# Stepwise editing of a minibinder against a Halomicrobium protein

The target is a halobacterial output domain-containing protein from Halomicrobium.

Target sequence: MLQTDGEPLTPSDRIIKTVAHTRDVPRTDLPPLYDALDPEAIDDFVTTAEEGSQLQFEYFGTSVSVSVRESGVGIDVTRTGRH

Starting binder sequence: SALPRITVIAPGNPKILRIIARLLRKAIREGESWEEFAESFKGIPSEEIKKAVEELRREIEKEEEENQ

Predicted starting complex, target first:
Amino acid sequence: MLQTDGEPLTPSDRIIKTVAHTRDVPRTDLPPLYDALDPEAIDDFVTTAEEGSQLQFEYFGTSVSVSVRESGVGIDVTRTGRH
Amino acid sequence: SALPRITVIAPGNPKILRIIARLLRKAIREGESWEEFAESFKGIPSEEIKKAVEELRREIEKEEEENQ
């Protein structure tokens, strides 16, 4: 587990961890998330958007879907294509 | 291949539009039209999306001038 500062994980940090797990690589092998999307904007979206809102993007050969739900934030990551 | 890589579904909300513009920054910089993204913004009037895109373009131009 990544426990560098004791703060709760942001949605963008959760995305990074989930993608690394999905691709079965350490986090250090991932390109910076900001090359795909602004991590601060992702976090602000999750904080500000109403229930039912969704953000989908591609990152490091995966499709990342972030859903704002009544029960919290859902992050679903699937590998894209056959590569 | 030319399809947008980012899909946003968010009910209309003036505060969220600025955040959406920040999320779309890279796609707009790469030359994608806002009309393709507008279909992804359920519940947001197209005029509000246009304003957010225009503000984003100004922000990109400002940052490029500051970085050049």

Every structure and binding outcome described here comes from computation, not from experiment.

## Step 1

The edits p.Val8His/p.Leu23Phe alter binder strand residue Val8, which rests on target Phe45, and helix residue Leu23, which meets target Leu37, Ala41, Ile42 and Leu55. Predicted binding is weaker, so the starting design remains the parent sequence. No reliable pose emerges. Polar histidine may suit Phe45 poorly, although the edits are not tested separately.

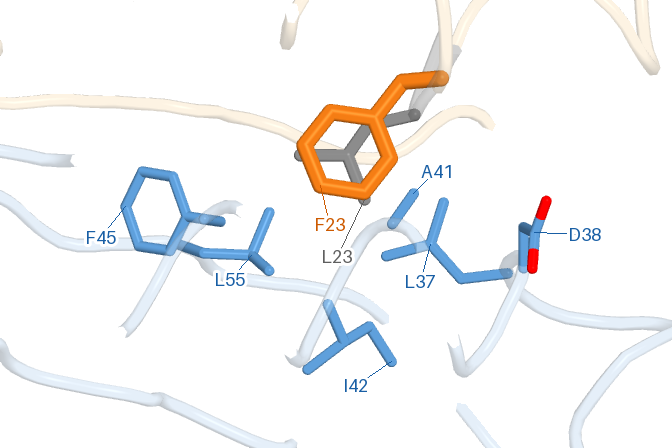
Binder edit p.Leu23Phe, with the old side chain gray, the new one orange, and target residues including Leu37, Ile42, Phe45 and Leu55 blue. The close-ups each come from a single predicted structure, whose polar contacts are dashed; only those that persist from model to model count as bonds in the text.

## Step 2

In p.Thr7Ile/p.Lys15Arg/p.Ile16Val/p.Leu23Phe, the Leu23 edit recurs. Binder Thr7 hydrogen-bonds to target Gln56, Lys15 touches target Thr48, and Ile16 contacts target Phe45, Thr48 and Ala49. Predicted affinity is about the same, and the edits are not kept.

Binder Ile7 preserves the backbone bond, Arg15 still meets Thr48, and Phe23 adds Phe45. However, Val16 retains only Ala49, and binder Lys26 leaves target Asp35. Gains and losses may cancel. The tolerance of Phe23 here points to His8 as the likelier liability in step 1.

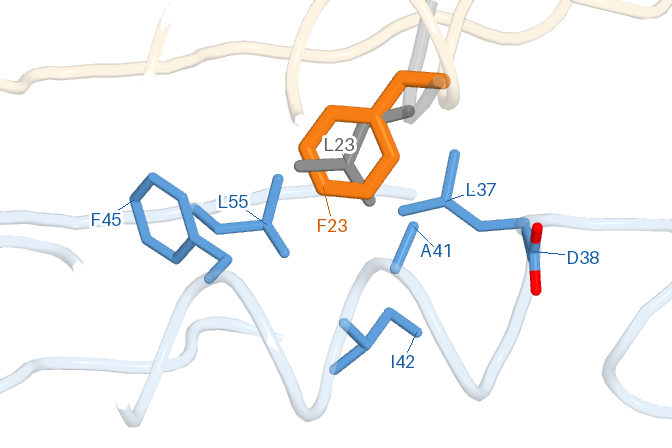
Binder edit p.Leu23Phe among target Leu37, Ala41, Ile42, Phe45 and Leu55.

## Step 3

The edits p.Arg5Lys/p.Gly12Pro/p.Ser33Pro affect binder Arg5, which grazes target Gln56, Phe57 and Glu58, and two loop residues without lasting target contact. The modelled interaction is essentially unchanged, and the parent sequence stays. Lys5 is equally peripheral and neither proline engages the target, which probably explains the indifference, although binder Lys26 loses its packing against target Asp35.

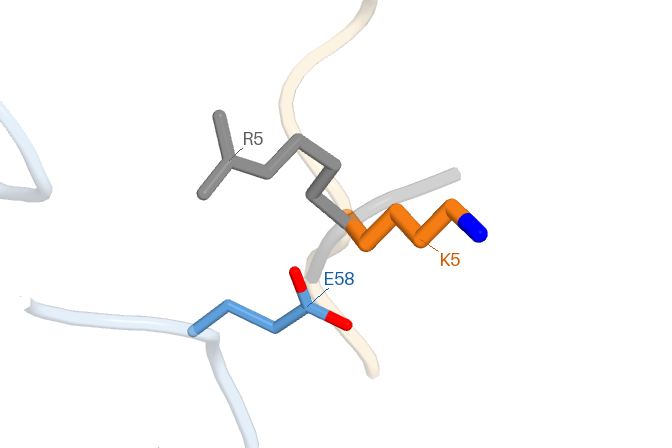
Binder edit p.Arg5Lys near target Glu58.

## Step 4

With p.Ala10Glu/p.Pro11Ile/p.Lys15Thr/p.Leu23Met, the binder changes residues that respectively touch target Phe45, Glu50, Thr48 and the hydrophobic patch around Ile42. The variant is a far poorer predicted binder and is dropped. Its placement is uncertain. A carboxylate beside Phe45 could be costly to desolvate, but any of the four edits may contribute.

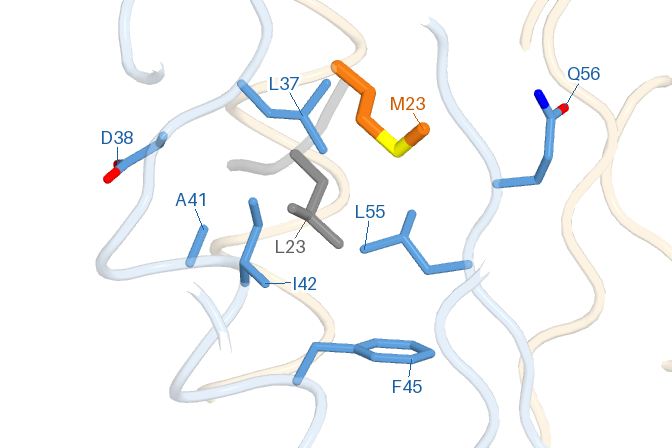
Binder edit p.Leu23Met, overlaid on the parent pose, with target Leu37, Ile42, Phe45 and Leu55.

## Step 5

The next edits are p.Thr7Val/p.Pro11Ser/p.Ile19Val/p.Lys26Ala. Binder Thr7 bonds to target Gln56, Pro11 touches target Glu50, Ile19 lies against target Asp44, Phe45 and Thr48, and Lys26 bonds to the backbone of target Asp35. Predicted affinity is lower, and the parent sequence stands. New contacts cannot be assigned; removing hydrogen-bonding groups while shortening Ile19 plausibly loosens the fit.

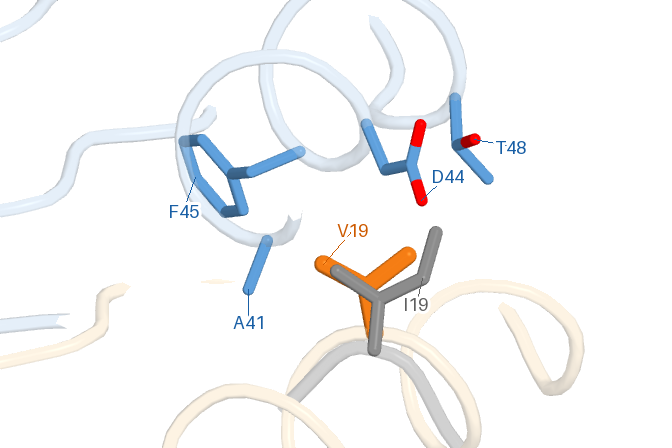
Binder edit p.Ile19Val beside target Ala41, Asp44, Phe45 and Thr48.

## Step 6

The set p.Ile9Leu/p.Ile16Ala/p.Arg22Tyr replaces binder Ile9, backbone-paired with target Gln54; Ile16, against target Phe45, Thr48 and Ala49; and Arg22, which touches target Ala41 and forms a salt bridge with Asp44. It is disfavored by the calculation and discarded. The model gives no dependable pose. Alanine offers less nonpolar surface and tyrosine cannot form the salt bridge, so either loss could matter.

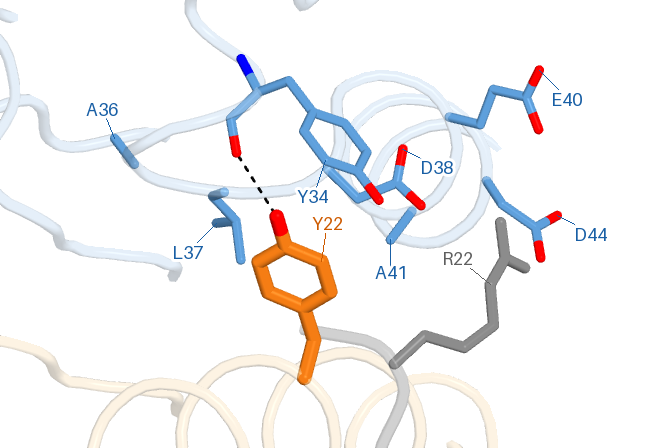
Binder edit p.Arg22Tyr near target Asp38, Glu40, Ala41 and Asp44.

## Step 7

The pair p.Ile9Ala/p.Arg22Ala changes the binder side chains that meet target Gln54 on the strand and Ala41 and Asp44 on the helix. The modelled interaction gets weaker, and neither edit is retained. Although the pose is unresolved, this second loss involving positions 9 and 22 suggests that at least one of those side chains is useful.

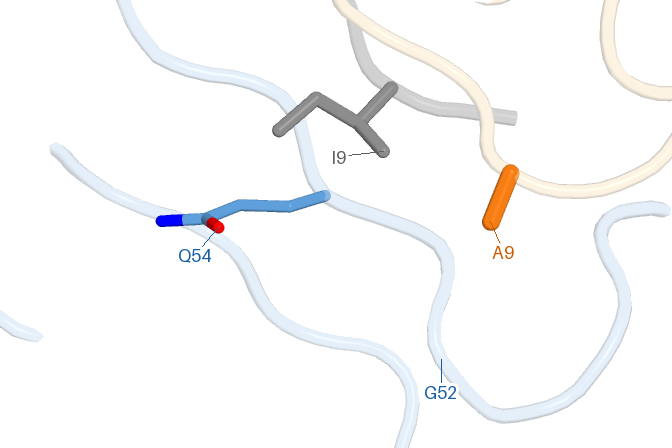
Binder edit p.Ile9Ala, overlaid on the parent pose, with target Gly52 and Gln54.

## Step 8

In p.Thr7Met/p.Lys15Leu, nonpolar residues replace the binder's partners for target Gln56 and Thr48. Predicted binding is much weaker, leaving the parent sequence in place. There is no trustworthy pose to explain this. Since step 2 tolerates nonpolar Ile7 with a positive residue at 15, methionine's lack of β-branching or the lost charge may be responsible.

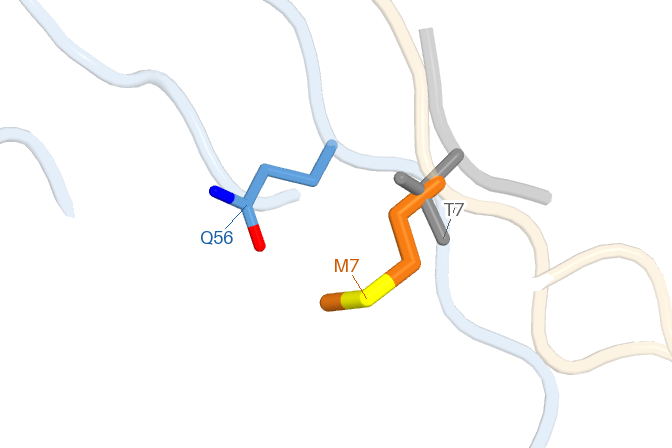
Binder edit p.Thr7Met beside target Gln56.

## Step 9

The edits p.Ile6Val/p.Pro11Ile/p.Lys15Glu change binder residues lying against target Leu37, Glu50 and Thr48, respectively. The result is a poorer predicted binder, which is set aside. Its contacts are uncertain, but the charge reversal at position 15 could be unwelcome near a target helix bearing Glu40 and Asp44.

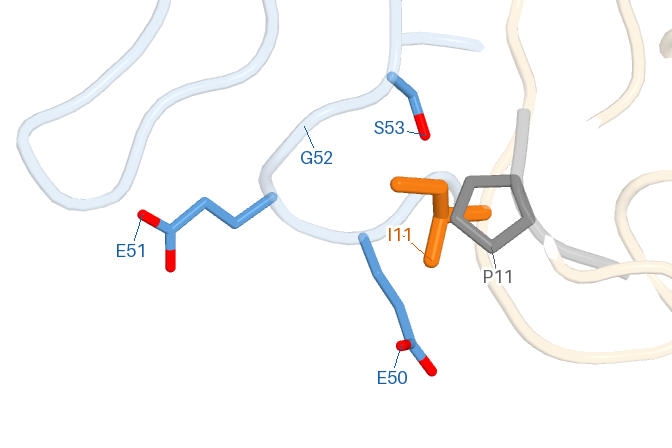
Binder edit p.Pro11Ile with target Glu50, Glu51, Gly52 and Ser53.

## Step 10

The edits p.Ile6Val/p.Ala10Tyr/p.Pro11Lys/p.Ser33Pro change the binder's partners for target Leu37, Phe45 and Glu50, plus a loop residue outside the interface. Predicted affinity is higher, and this variant becomes the parent sequence.

Binder Val6 now meets target Phe45, Lys11 lies against target Glu50, and Pro4 takes over target Leu37. Tyr10 and Pro33 make no persistent contact, and binder Lys15 largely withdraws from target Thr48. The strand pairing slides by two residues: target Gln56 and Gln54 now bond to the backbones of binder Arg5 and Thr7, in place of Thr7 and Ile9. This register may seat the strand better, but no single edit can be credited.

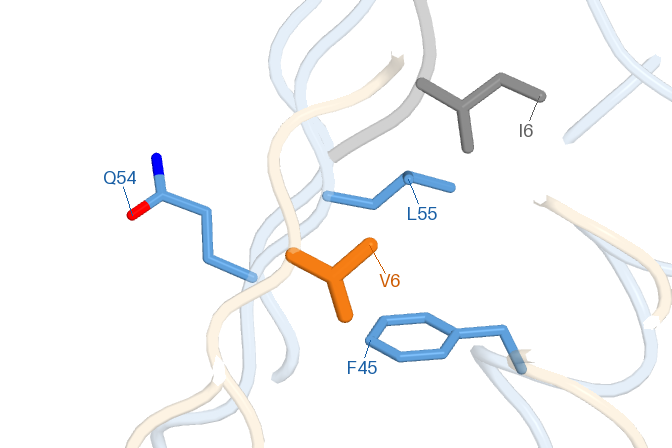
Binder edit p.Ile6Val, with the old binder overlaid on the new pose, near target Phe45, Gln54 and Leu55.

## Step 11

The set p.Ile16Met/p.Lys26Met/p.Arg29Lys/p.Phe37Met alters binder Ile16, on target Phe45, Thr48 and Ala49; Lys26, now only brushing target Asp35; and two residues off the interface. It is strongly disfavored by the calculation and is not carried forward. No pose is well defined. Flexible methionine may fit less snugly at position 16, or replacing binder Phe37 may disturb the fold.

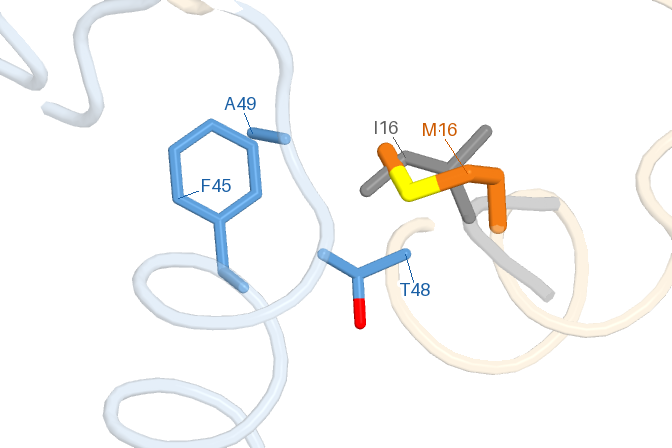
Binder edit p.Ile16Met beside target Phe45, Thr48 and Ala49.

## Step 12

In p.Arg5Lys/p.Glu48Leu/p.Ile49Leu, only binder Arg5 is an interface residue, packing against target Gln56 and pairing with its backbone. Predicted binding is stronger, and all three edits enter the parent sequence. Lys5 keeps the backbone bond, while neither leucine engages the target. The contacts do not explain the gain; leucine's high helix propensity might stabilize the binder's third helix.

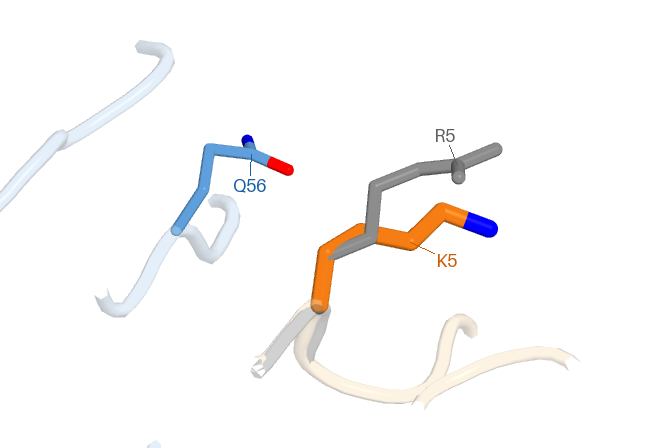
Binder edit p.Arg5Lys beside target Gln56.

## Step 13

The edits p.Lys5Arg/p.Val6Ile/p.Lys11Pro restore starting residues at binder positions facing target Gln56, Phe45 and Glu50. Predicted affinity is lower, so the reversions are dropped. Those contacts all persist, and binder Ile6 even adds target Leu55. The shifted register thus survives without Val6 and Lys11, and the contacts leave the loss unexplained.

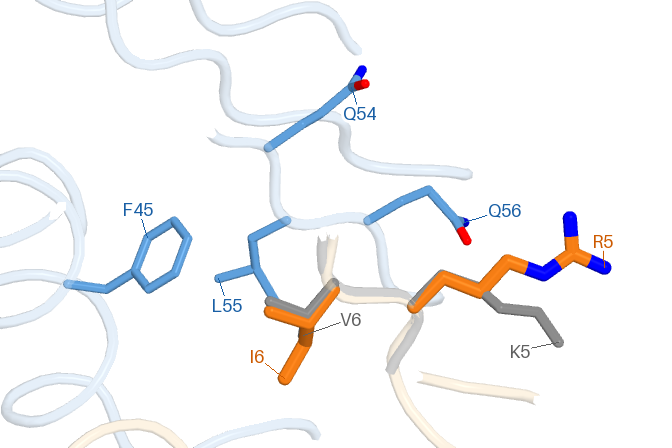
Binder edits p.Lys5Arg/p.Val6Ile with target Phe45, Gln54, Leu55 and Gln56.

## Step 14

The set p.Ile16Leu/p.Ile19Lys/p.Arg22Lys changes the binder's first helix, where both isoleucines cover target Phe45 and Thr48 and Arg22 pairs with target Asp44. The modelled interaction gets much weaker, and the parent sequence is retained.

The pose shifts and the strand slips back to its original register. Binder Leu16 and Lys19 touch only target Thr48, and Val6 also leaves Phe45. Lys22 forms salt bridges with target Glu40 and Asp44, but these apparently cannot repay the lost nonpolar packing on the aromatic ring.

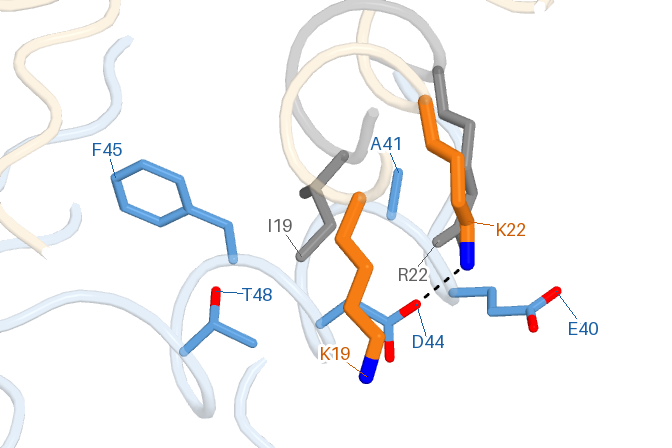
Binder edits p.Ile19Lys/p.Arg22Lys with target Glu40, Asp44, Phe45 and Thr48.

## Step 15

With p.Ile9His/p.Lys11His/p.Ile16Trp, rings replace binder Ile9, which contacts target Glu50, Gly52 and Ser53; Lys11, also on Glu50; and Ile16, on target Phe45, Thr48 and Ala49. This poorer predicted binder is not kept.

Both histidines largely lose Glu50, though His9 still meets Gly52. Trp16 keeps its partners, but binder Val6 leaves Phe45 and Arg22 trades target Ala41 and Asp44 for Asp38 and Glu40. The bulky indole may displace neighboring contacts.

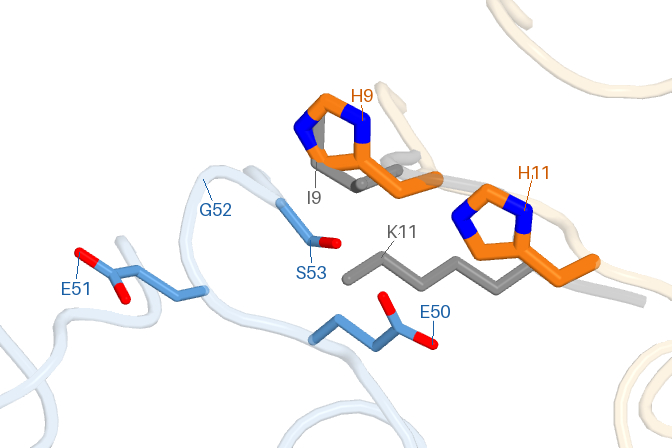
Binder edits p.Ile9His/p.Lys11His near target Glu50, Glu51, Gly52 and Ser53.

## Step 16

The edits p.Thr7Ile/p.Val8Asn/p.Arg22Lys involve binder Thr7, backbone-paired with target Gln54; Val8, skimming target Phe45 and Ser53; and Arg22, bridged to target Asp44. Predicted binding is weaker, and the parent sequence stays. Ile7 keeps the pairing and Asn8 hydrogen-bonds to Ser53, but Lys22 only grazes target Asp38 and Ala41. The missing salt bridge, or asparagine's low strand propensity, may outweigh the new bond.

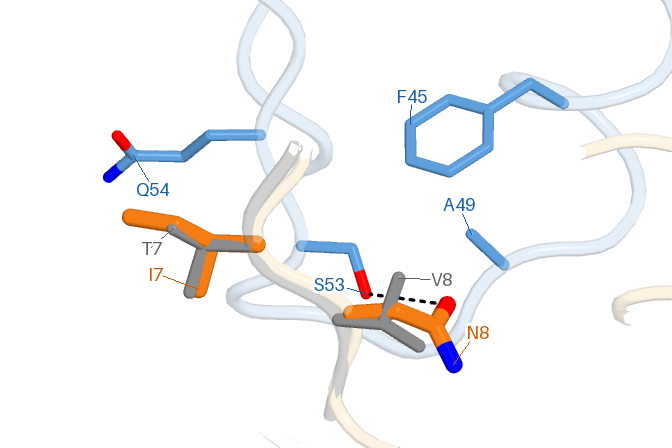
Binder edits p.Thr7Ile/p.Val8Asn with target Phe45, Ala49, Ser53 and Gln54.

## Step 17

In p.Pro4Ala/p.Thr7Lys/p.Lys15Arg, the original binder residues respectively touch target Leu37, pair with target Gln54 and brush target Thr48. The combination is disfavored by the calculation and discarded. Ala4 and Lys7 preserve their contacts, and Arg15 settles against Thr48, so no lost contact accounts for the result. Proline's rigidity and threonine's strand preference may help hold the binder's shape.

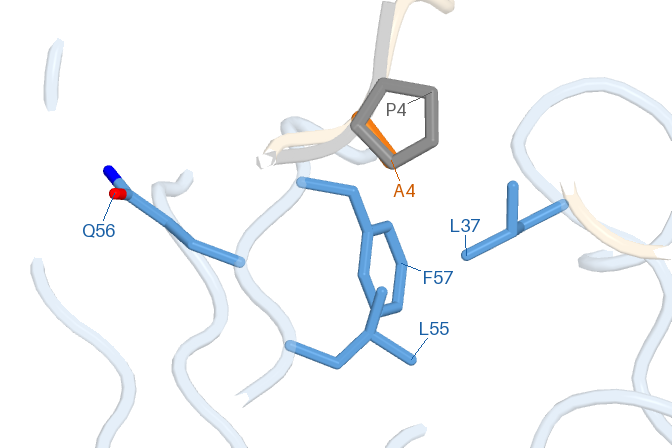
Binder edit p.Pro4Ala near target Leu37, Leu55, Gln56 and Phe57.

## Step 18

The pair p.Trp34Phe/p.Phe41Val changes aromatic residues in the binder's second helix and a loop, neither in sustained contact with the target. Predicted affinity is much higher, and both edits join the parent sequence. The new residues also stay off the interface, so direct contacts offer no explanation. Smaller side chains may let the binder repack and present its binding face better.

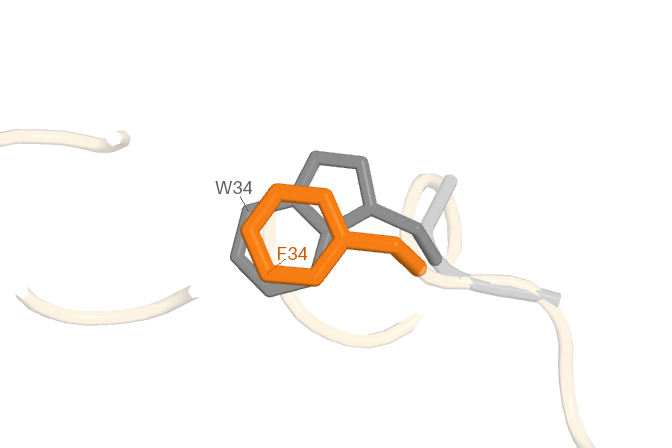
Binder edit p.Trp34Phe, with no target residue near enough to draw.

## Step 19

The edits p.Lys5Glu/p.Ile19Lys/p.Leu23Ile replace binder Lys5, paired with target Gln56; Ile19, on target Asp44, Phe45 and Thr48; and Leu23, among target Leu37, Ala41, Ile42, Phe45 and Leu55. Predicted binding is far weaker, and the edits are dropped. The binder cannot be placed reliably. As in step 14, a charge at position 19 beside Phe45 is a likely cause, though neither step isolates it.

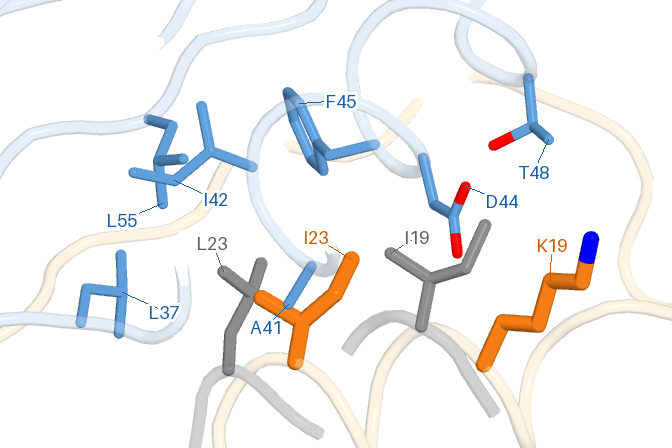
Binder edits p.Ile19Lys/p.Leu23Ile with target Leu37, Ile42, Asp44, Phe45, Thr48 and Leu55.

## Final design and target preferences

The best design comes from step 18 and is a far better predicted binder than the start. It carries p.Arg5Lys/p.Ile6Val/p.Ala10Tyr/p.Pro11Lys/p.Ser33Pro/p.Trp34Phe/p.Phe41Val/p.Glu48Leu/p.Ile49Leu.

Final binder sequence: SALPKVTVIYKGNPKILRIIARLLRKAIREGEPFEEFAESVKGIPSELLKKAVEELRREIEKEEEENQ

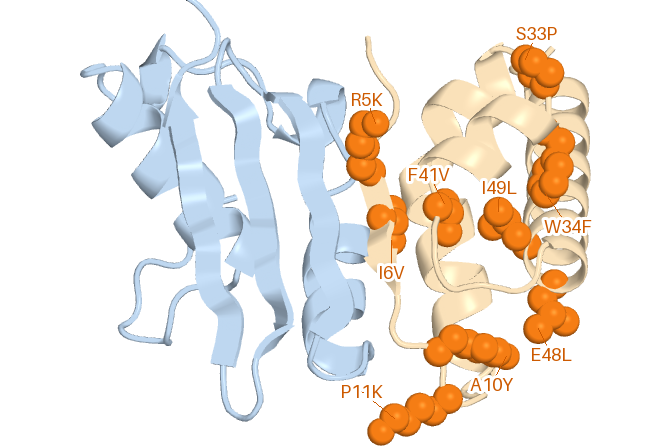
The final complex, with the target pale blue, the binder pale orange, and side chains that differ from the start as orange spheres.

The predictions favor a binder that covers target Phe45 and its neighbors with aliphatic side chains: Val6 from the strand, and Ile16, Ile19 and Leu23 from the helix. At the rim, they favor binder Pro4 on target Leu37, Ile9 and Lys11 against target Glu50, and Arg22 in a salt bridge with target Asp44. The preferred strand register pairs binder Lys5 and Thr7 with the backbones of target Gln56 and Gln54. Away from the interface, the smaller hydrophobic pair Phe34 and Val41 is strongly favored in the binder.

Because edits come in groups, the liabilities are less certain. The calculation disfavors variants with lysine at binder position 19, polar residues at 8, a replacement for Arg22, or alanine, leucine, methionine or tryptophan at 16. Above all, it disfavors gaining polar contacts at the expense of nonpolar packing on target Phe45.